Student: Which surface does this 77-residue minibinder cover? Its target is a PaaX-like transcriptional repressor C-terminal domain-containing protein from a Solirubrobacterales bacterium.

Target sequence: MRLEDIVGNAWQLEAVGKTYHQFIARFQRLRPKTPESVFQAQTQLVHAWRKFPFLDPDLPETMLPRGWPRSSAHELFEAKHEAWYATARDYLMSLDSGAEPAGTRRLRAA

Starting binder: MKEKEELKEMIEIDKEILNIIKDEEAKEINEDYIEQLELILKALERSKNKKTEKIAEKLADILLEYFNEYMEVVKRR

Here is the predicted structure of the unmutated complex.
Amino acid sequence: MRLEDIVGNAWQLEAVGKTYHQFIARFQRLRPKTPESVFQAQTQLVHAWRKFPFLDPDLPETMLPRGWPRSSAHELFEAKHEAWYATARDYLMSLDSGAEPAGTRRLRAA
Amino acid sequence: MKEKEELKEMIEIDKEILNIIKDEEAKEINEDYIEQLELILKALERSKNKKTEKIAEKLADILLEYFNEYMEVVKRR
Repeated sequence: MRLEDIVGNAWQLEAVGKTYHQFIARFQRLRPKTPESVFQAQTQLVHAWRKFPFLDPDLPETMLPRGWPRSSAHELFEAKHEAWYATARDYLMSLDSGAEPAGTRRLRAA
Repeated sequence: MKEKEELKEMIEIDKEILNIIKDEEAKEINEDYIEQLELILKALERSKNKKTEKIAEKLADILLEYFNEYMEVVKRR
């Protein structure tokens, strides 16, 4: 695949921008309510986001359309990833199930 | 059985892809994702009941589908 086929191709740039907007629309309103659904949402979020480094040519700002959505999509990704990560990981830890929940731990104040 | 071998392969390939990722945030995200795959594999290898095994198998099947979509994108690069 030649570089000129990727860089500067207006239709590829338009498709990437549309994909960022679809990402925002999909995840902005998603409100998972159970640990399993949080894990599913987290997995979908990461799956969608980790493709962008391979899709987005990362052109200089002067070559991008006005309102290019990358920063907005990135902020949304960070917010949702941080909101969901711990619950999703705890859900998987429960499947690994060798670990009992920490029992009642008595702490002595110094 | 089949899910465990597929998951091991996915983990190995994802680790190789990690070496070609230059952006530090993208690396961290992929490392976290690989860790999640490893937790599911561990659940399949160490499951002590059929409920946990069935859940882990279902999750592995879903992640295999996502992995194939991801590889289609990576291969175009």

Tutor: A mostly helical face, running from target Phe39 past Arg50 to Phe54, and from His74 past Tyr85 to Leu95. The binder meets it mainly with helices 2 and 3. All structures and outcomes here are computed, not measured. Each step is compared with the template, the best design so far.

Student: Would T52N tighten or loosen the binder's grip?

Tutor: Tighten it, by prediction, so Asn52 enters the template. Threonine and asparagine both rest on target Leu95 from helix 3. Elsewhere, binder Val73 gains target Phe54 and binder Lys42 loses target Asp96. These contacts don't explain the improvement.

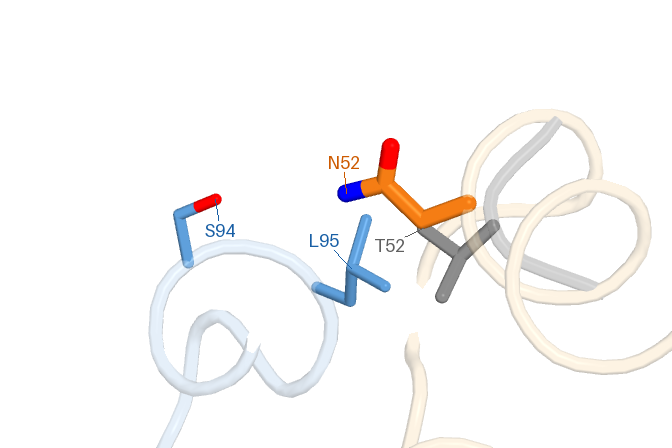
T52N beside target Ser94 and Leu95, with the old side chain gray, the new one orange and target residues blue. Dashes in these pictures mark polar contacts in a single prediction; a bond that most other predictions lack is treated as absent in the text.

Student: Suppose we introduce D32E and Y70F. What happens to binding?

Tutor: Predicted binding decreases. In helix 2, Asp32 touches target Tyr85; the longer glutamate adds hydrogen bonds to Gln42 and His81. In helix 3, Phe70 keeps target Arg50 and Phe54 and adds Lys51. However, binder Glu35 loses its hydrogen bond to target Tyr85. Neither substitution can be blamed individually.

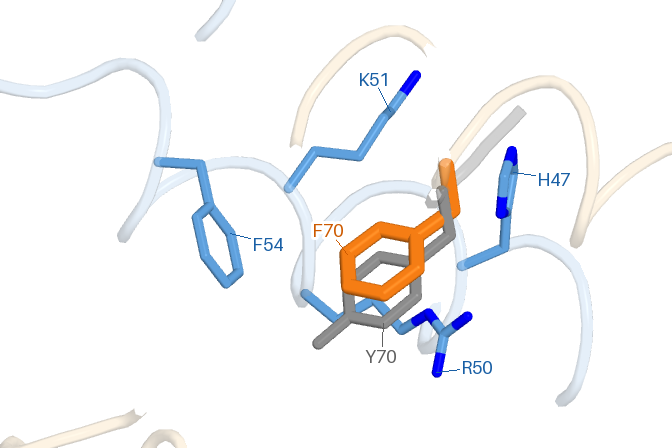
Y70F with target His47, Arg50, Lys51 and Phe54.

Student: Claim: the E25F variant and the template bind about equally. True or false?

Tutor: True, as modelled. Glu25 in helix 2 hydrogen-bonds to target His74 but sits near the like-charged Glu78. Phenylalanine lies against both, plus Phe77. The added packing and relieved repulsion may just offset the lost bond.

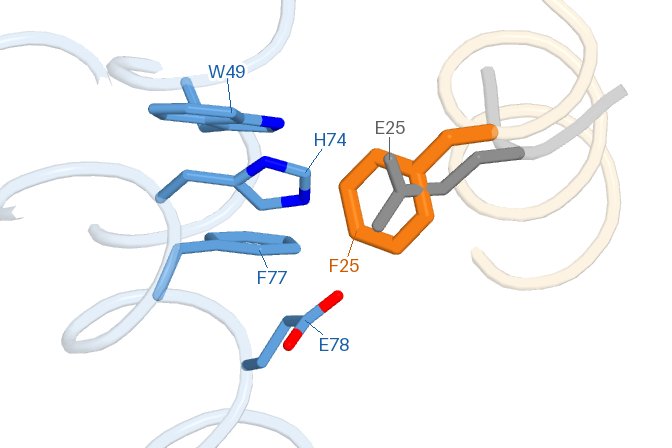
E25F with target Trp49, His74, Phe77 and Glu78.

Student: Can you tell me whether Y66W with V74I improves or worsens binding?

Tutor: It is predicted to worsen it. Both sit in helix 3. Trp66 meets target Thr43, Gln44 and His47, as tyrosine does, and Ile74 inherits valine's contact with target Phe54. The extra bulk finds no new partners, though the cause of the loss is unclear.

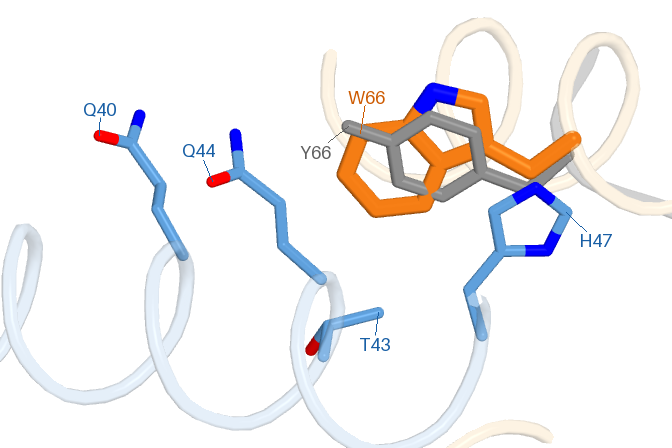
Y66W with target Gln40, Thr43, Gln44 and His47.

Student: Would Y66S tighten or loosen the grip?

Tutor: Loosen it greatly, the prediction says. Serine keeps target His47, with a backbone hydrogen bond, but gives up Thr43 and Gln44. It is probably too small and polar to cover this patch.

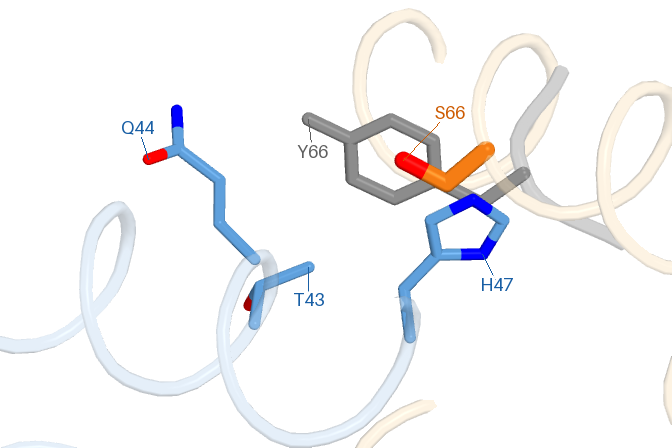
Y66S with target Thr43, Gln44 and His47.

Student: What happens if we introduce E69D and V73L?

Tutor: Predicted binding stays put, and so does the template. On helix 3, Asp69 retains glutamate's hydrogen bond to target His47 and adds a salt bridge to Lys51. Leu73 keeps target Lys51 and Phe54 but loses Leu55. Gains and losses may cancel.

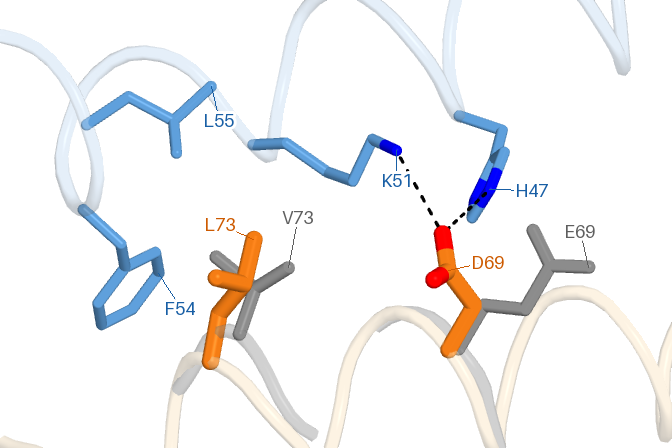
V73L and E69D with target His47, Lys51, Phe54 and Leu55.

Student: Claim: the E25K and A43R variant binds about as well as the template. True or false?

Tutor: False; its predicted binding is far worse. Lys25 trades target His74 for a salt bridge with Glu78. In helix 2, Ala43 touches only target Leu95, while arginine adds Met93 and a salt bridge with Asp96. Meanwhile, binder Asp32 and Glu35 lose target Tyr85, and binder Gln36 loses target Leu92. The new charge pairs may come at the cost of helix 2's fit.

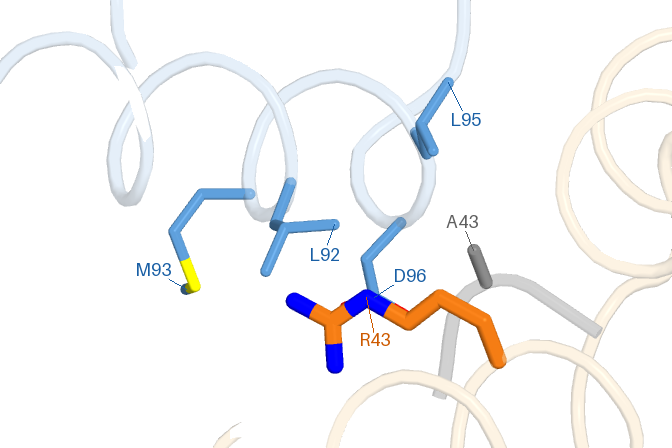
A43R with target Leu92, Met93, Leu95 and Asp96.

Student: Does Y70L improve or worsen binding?

Tutor: It sharply worsens predicted binding. Tyrosine lies against target Arg50 and Phe54, whereas the leucine variant cannot be placed reliably on the target. A flat aromatic ring presumably suits those neighbors better than a branched chain.

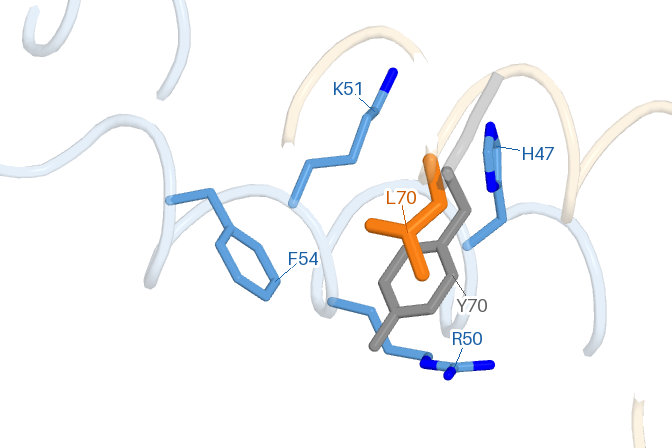
Y70L with target His47, Arg50, Lys51 and Phe54.

Student: Would D32W, R46N and N52Y together tighten or loosen the grip?

Tutor: They are expected to loosen it greatly. Trp32 spreads beyond target Tyr85 to Gln42, Val46 and His81, and Tyr52 stays on Leu95. At the end of helix 2, replacing Arg46 removes a salt bridge with target Asp96, which asparagine only grazes. The lost bridge or the added bulk could be responsible.

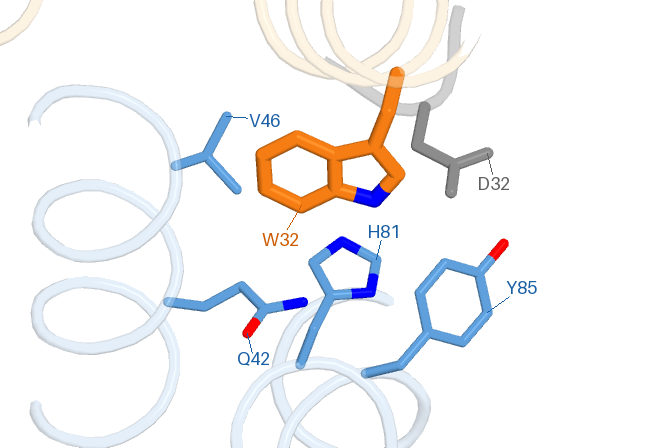
D32W with target Gln42, Val46, His81 and Tyr85.

Student: Suppose we introduce N52L alone. What happens?

Tutor: Predicted binding drops steeply. Leucine still touches target Leu95, but the binder shifts: its Ala43 leaves Leu95, its Leu39 leaves Met93, and its Glu35 loses the bond to Tyr85. A hydrophobic neighbor evidently doesn't guarantee that a hydrophobic replacement fits.

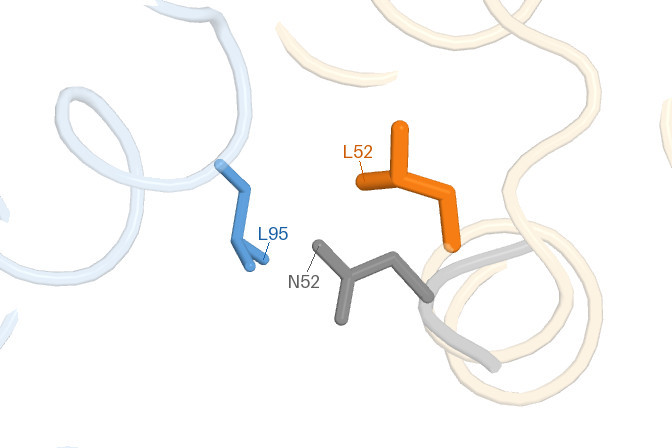
N52L with target Leu95, the old binder laid onto the new pose.

Student: Claim: N30V with N52E leaves binding about equal. True or false?

Tutor: False; predicted binding is far worse. In the template, Asn30 of helix 2 just brushes target Arg50, and Asn52 touches Leu95. The variant has no dependable pose, so there are no new contacts to interpret and neither substitution can be singled out.

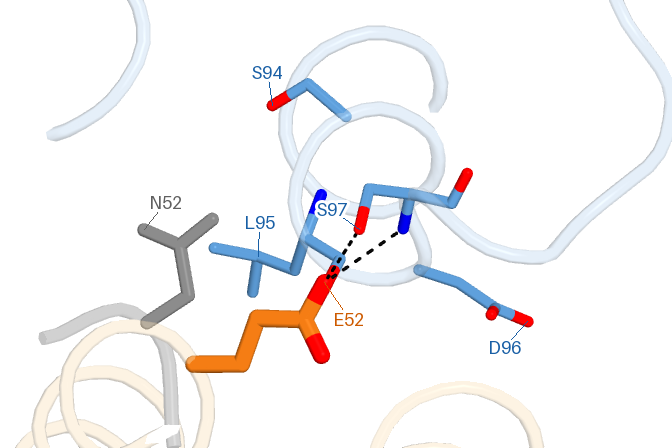
N52E with target Ser94, Leu95, Asp96 and Ser97.

Student: Can you tell me whether V73T improves or worsens binding?

Tutor: Neither; it looks neutral in the prediction. Valine touches target Lys51, Phe54 and Leu55, while the more polar threonine keeps only Lys51. Those hydrophobic contacts seem dispensable, and the template keeps valine.

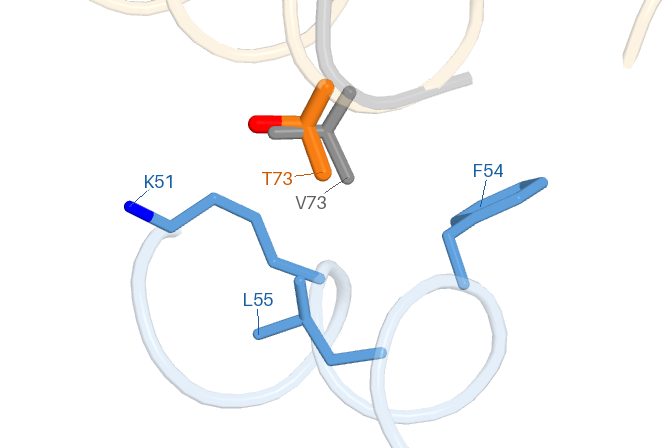
V73T with target Lys51, Phe54 and Leu55.

Student: Would D32E with A56L tighten or loosen the grip?

Tutor: Tighten it greatly, by prediction, and both join the template. Glu32 again reaches past target Tyr85 to hydrogen-bond with Gln42 and His81. In helix 3, Ala56 hardly reaches target Leu95, while leucine settles against it. Since Glu32 makes the same bonds in the weaker Y70F pairing, it is tempting to credit Leu56, but no variant isolates it.

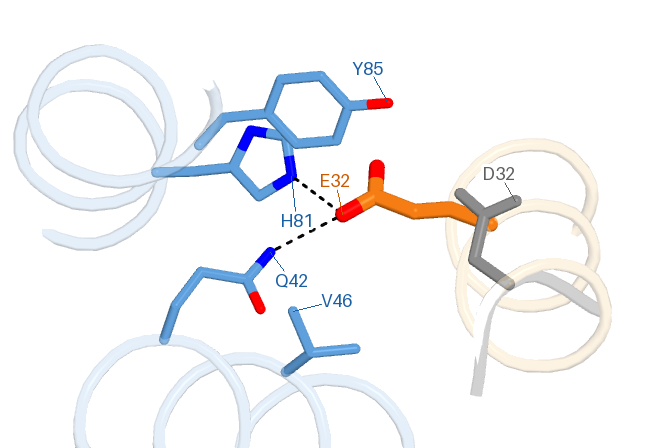
D32E with target Gln42, Val46, His81 and Tyr85.

Student: What happens if we introduce E32L, Y33W and Y66W?

Tutor: Predicted binding holds steady, so none is kept. Leu32 retains target Tyr85 but forfeits both hydrogen bonds. Next door, Tyr33 covers target Val46 and Arg50, and tryptophan adds Thr43 and His47. Trp66 keeps tyrosine's partners. Broader packing may make up for the lost bonds.

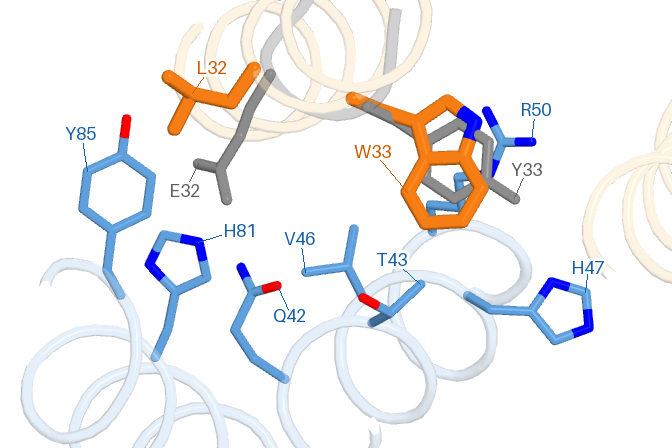
Y33W and E32L with target Gln42, Thr43, Val46, His47, Arg50, His81 and Tyr85.

Student: Claim: the L59F variant and the template bind about equally. True or false?

Tutor: True, as computed. Leu59 in helix 3 touches target Phe39, and phenylalanine also reaches Glu36, Gln40, Tyr91 and Leu95. The ring has room, but its wider reach brings no clear gain.

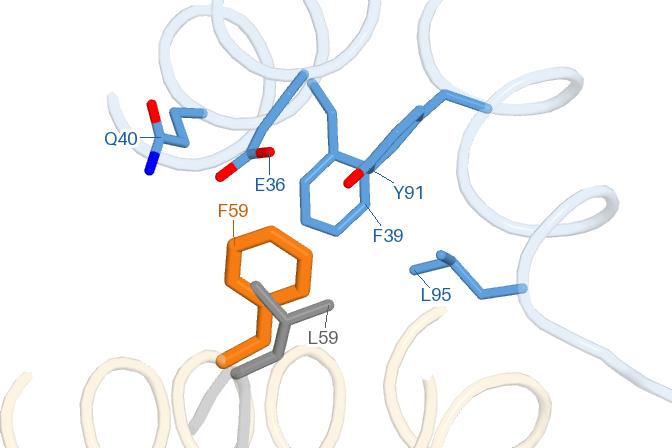
L59F with target Glu36, Phe39, Gln40, Tyr91 and Leu95.

Student: Does Y70F alone improve or worsen binding?

Tutor: Neither, by prediction, so tyrosine stays. Phenylalanine preserves the contacts with target Arg50 and Phe54 and adds Lys51. Set beside Y70L, this suggests that the ring matters more than the hydroxyl.

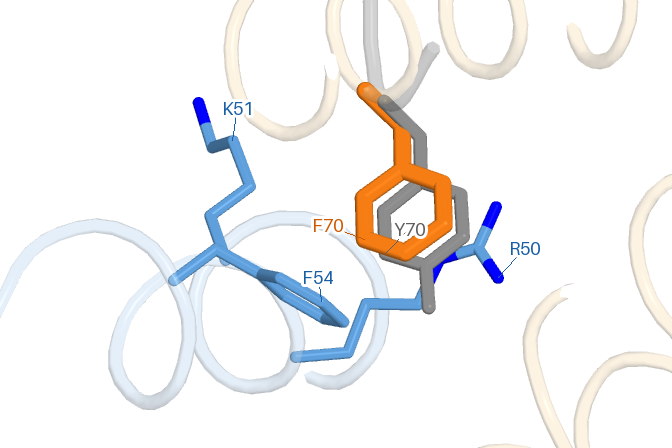
Y70F with target Arg50, Lys51 and Phe54.

Student: Would K8L, E25H and I29F tighten or loosen the grip?

Tutor: Loosen it greatly, as modelled. Position 8 in helix 1 has no lasting target contact with either residue. His25 loses the hydrogen bond to target His74 and scarcely meets it. Ile29 in helix 2 touches target Phe77, and phenylalanine adds Trp49. Crowding is possible, but the cause remains unresolved.

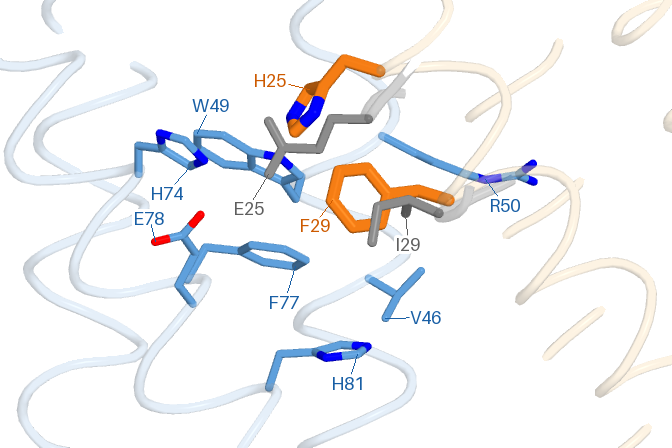
I29F and E25H with target Trp49, His74, Phe77 and Glu78.

Student: Suppose we introduce N30E. What happens to binding?

Tutor: Predicted binding stays put. Asn30 hydrogen-bonds to target Arg50 in this template, and glutamate makes a salt bridge instead. Burying a charge costs favorable interactions with water, which may cancel the benefit.

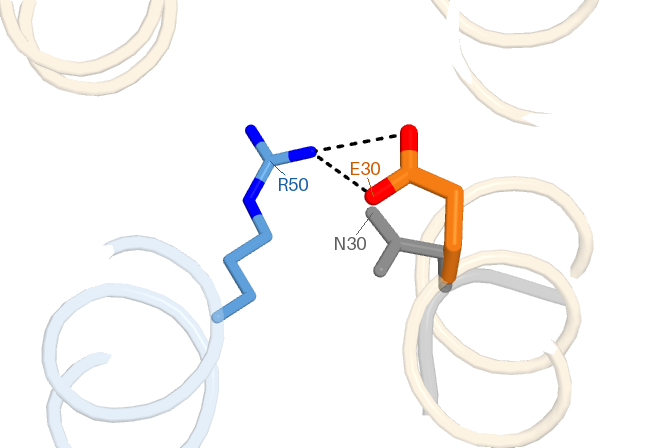
N30E with target Arg50.

Student: Claim: the Y33W, L59F and Y66L variant binds about as well as the template. True or false?

Tutor: False; it is predicted to bind better, and all three are kept. Trp33 adds target Thr43 and His47 to Val46 and Arg50. Phe59 extends from target Phe39 to Glu36, Tyr91 and Leu95. Leu66 keeps target Gln44 and His47 but releases Thr43. Perhaps the smaller leucine leaves room for tryptophan, though the credit belongs to the combination.

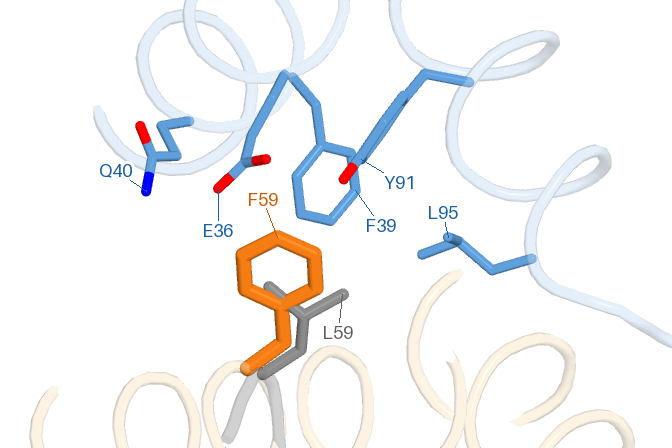
L59F with target Glu36, Phe39, Gln40, Tyr91 and Leu95.

Student: Which design is best overall?

Tutor: That one, with far better predicted binding than the start. It carries D32E, Y33W, T52N, A56L, L59F and Y66L.

Final binder: MKEKEELKEMIEIDKEILNIIKDEEAKEINEEWIEQLELILKALERSKNKKNEKILEKFADILLELFNEYMEVVKRR

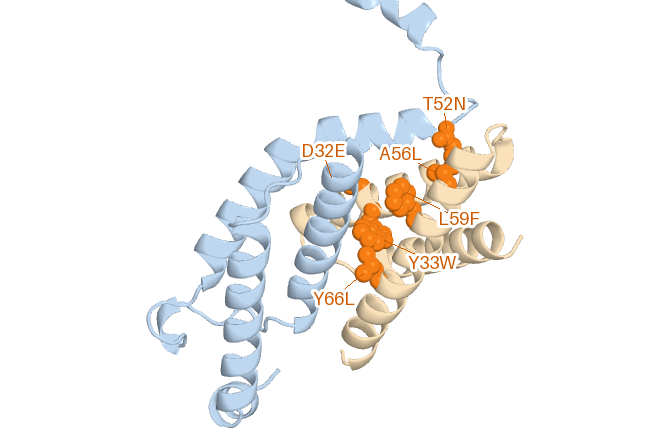
The whole final complex, with the target pale blue, the binder pale orange and side chains that differ from the start as orange spheres.

Student: So what does this target want from a binder?

Tutor: The predictions favor an aromatic ring at binder position 70, against target Arg50 and Phe54, and nonpolar bulk at 66, against Gln44 and His47. Leu66 does well alongside Trp33 and Phe59. Near target Leu95, they favor a small polar asparagine at 52. Leu56 is favored as a pair with Glu32, which bonds to target Gln42 and His81. The best design also keeps salt bridges from binder Asp14, Glu35 and Arg46 to target Arg50, Arg89 and Asp96, respectively.

Positions 30 and 73 tolerate some change. The predictions argue against serine at 66, leucine at 52 or 70, and assuming that extra contacts or salt bridges mean a better binder.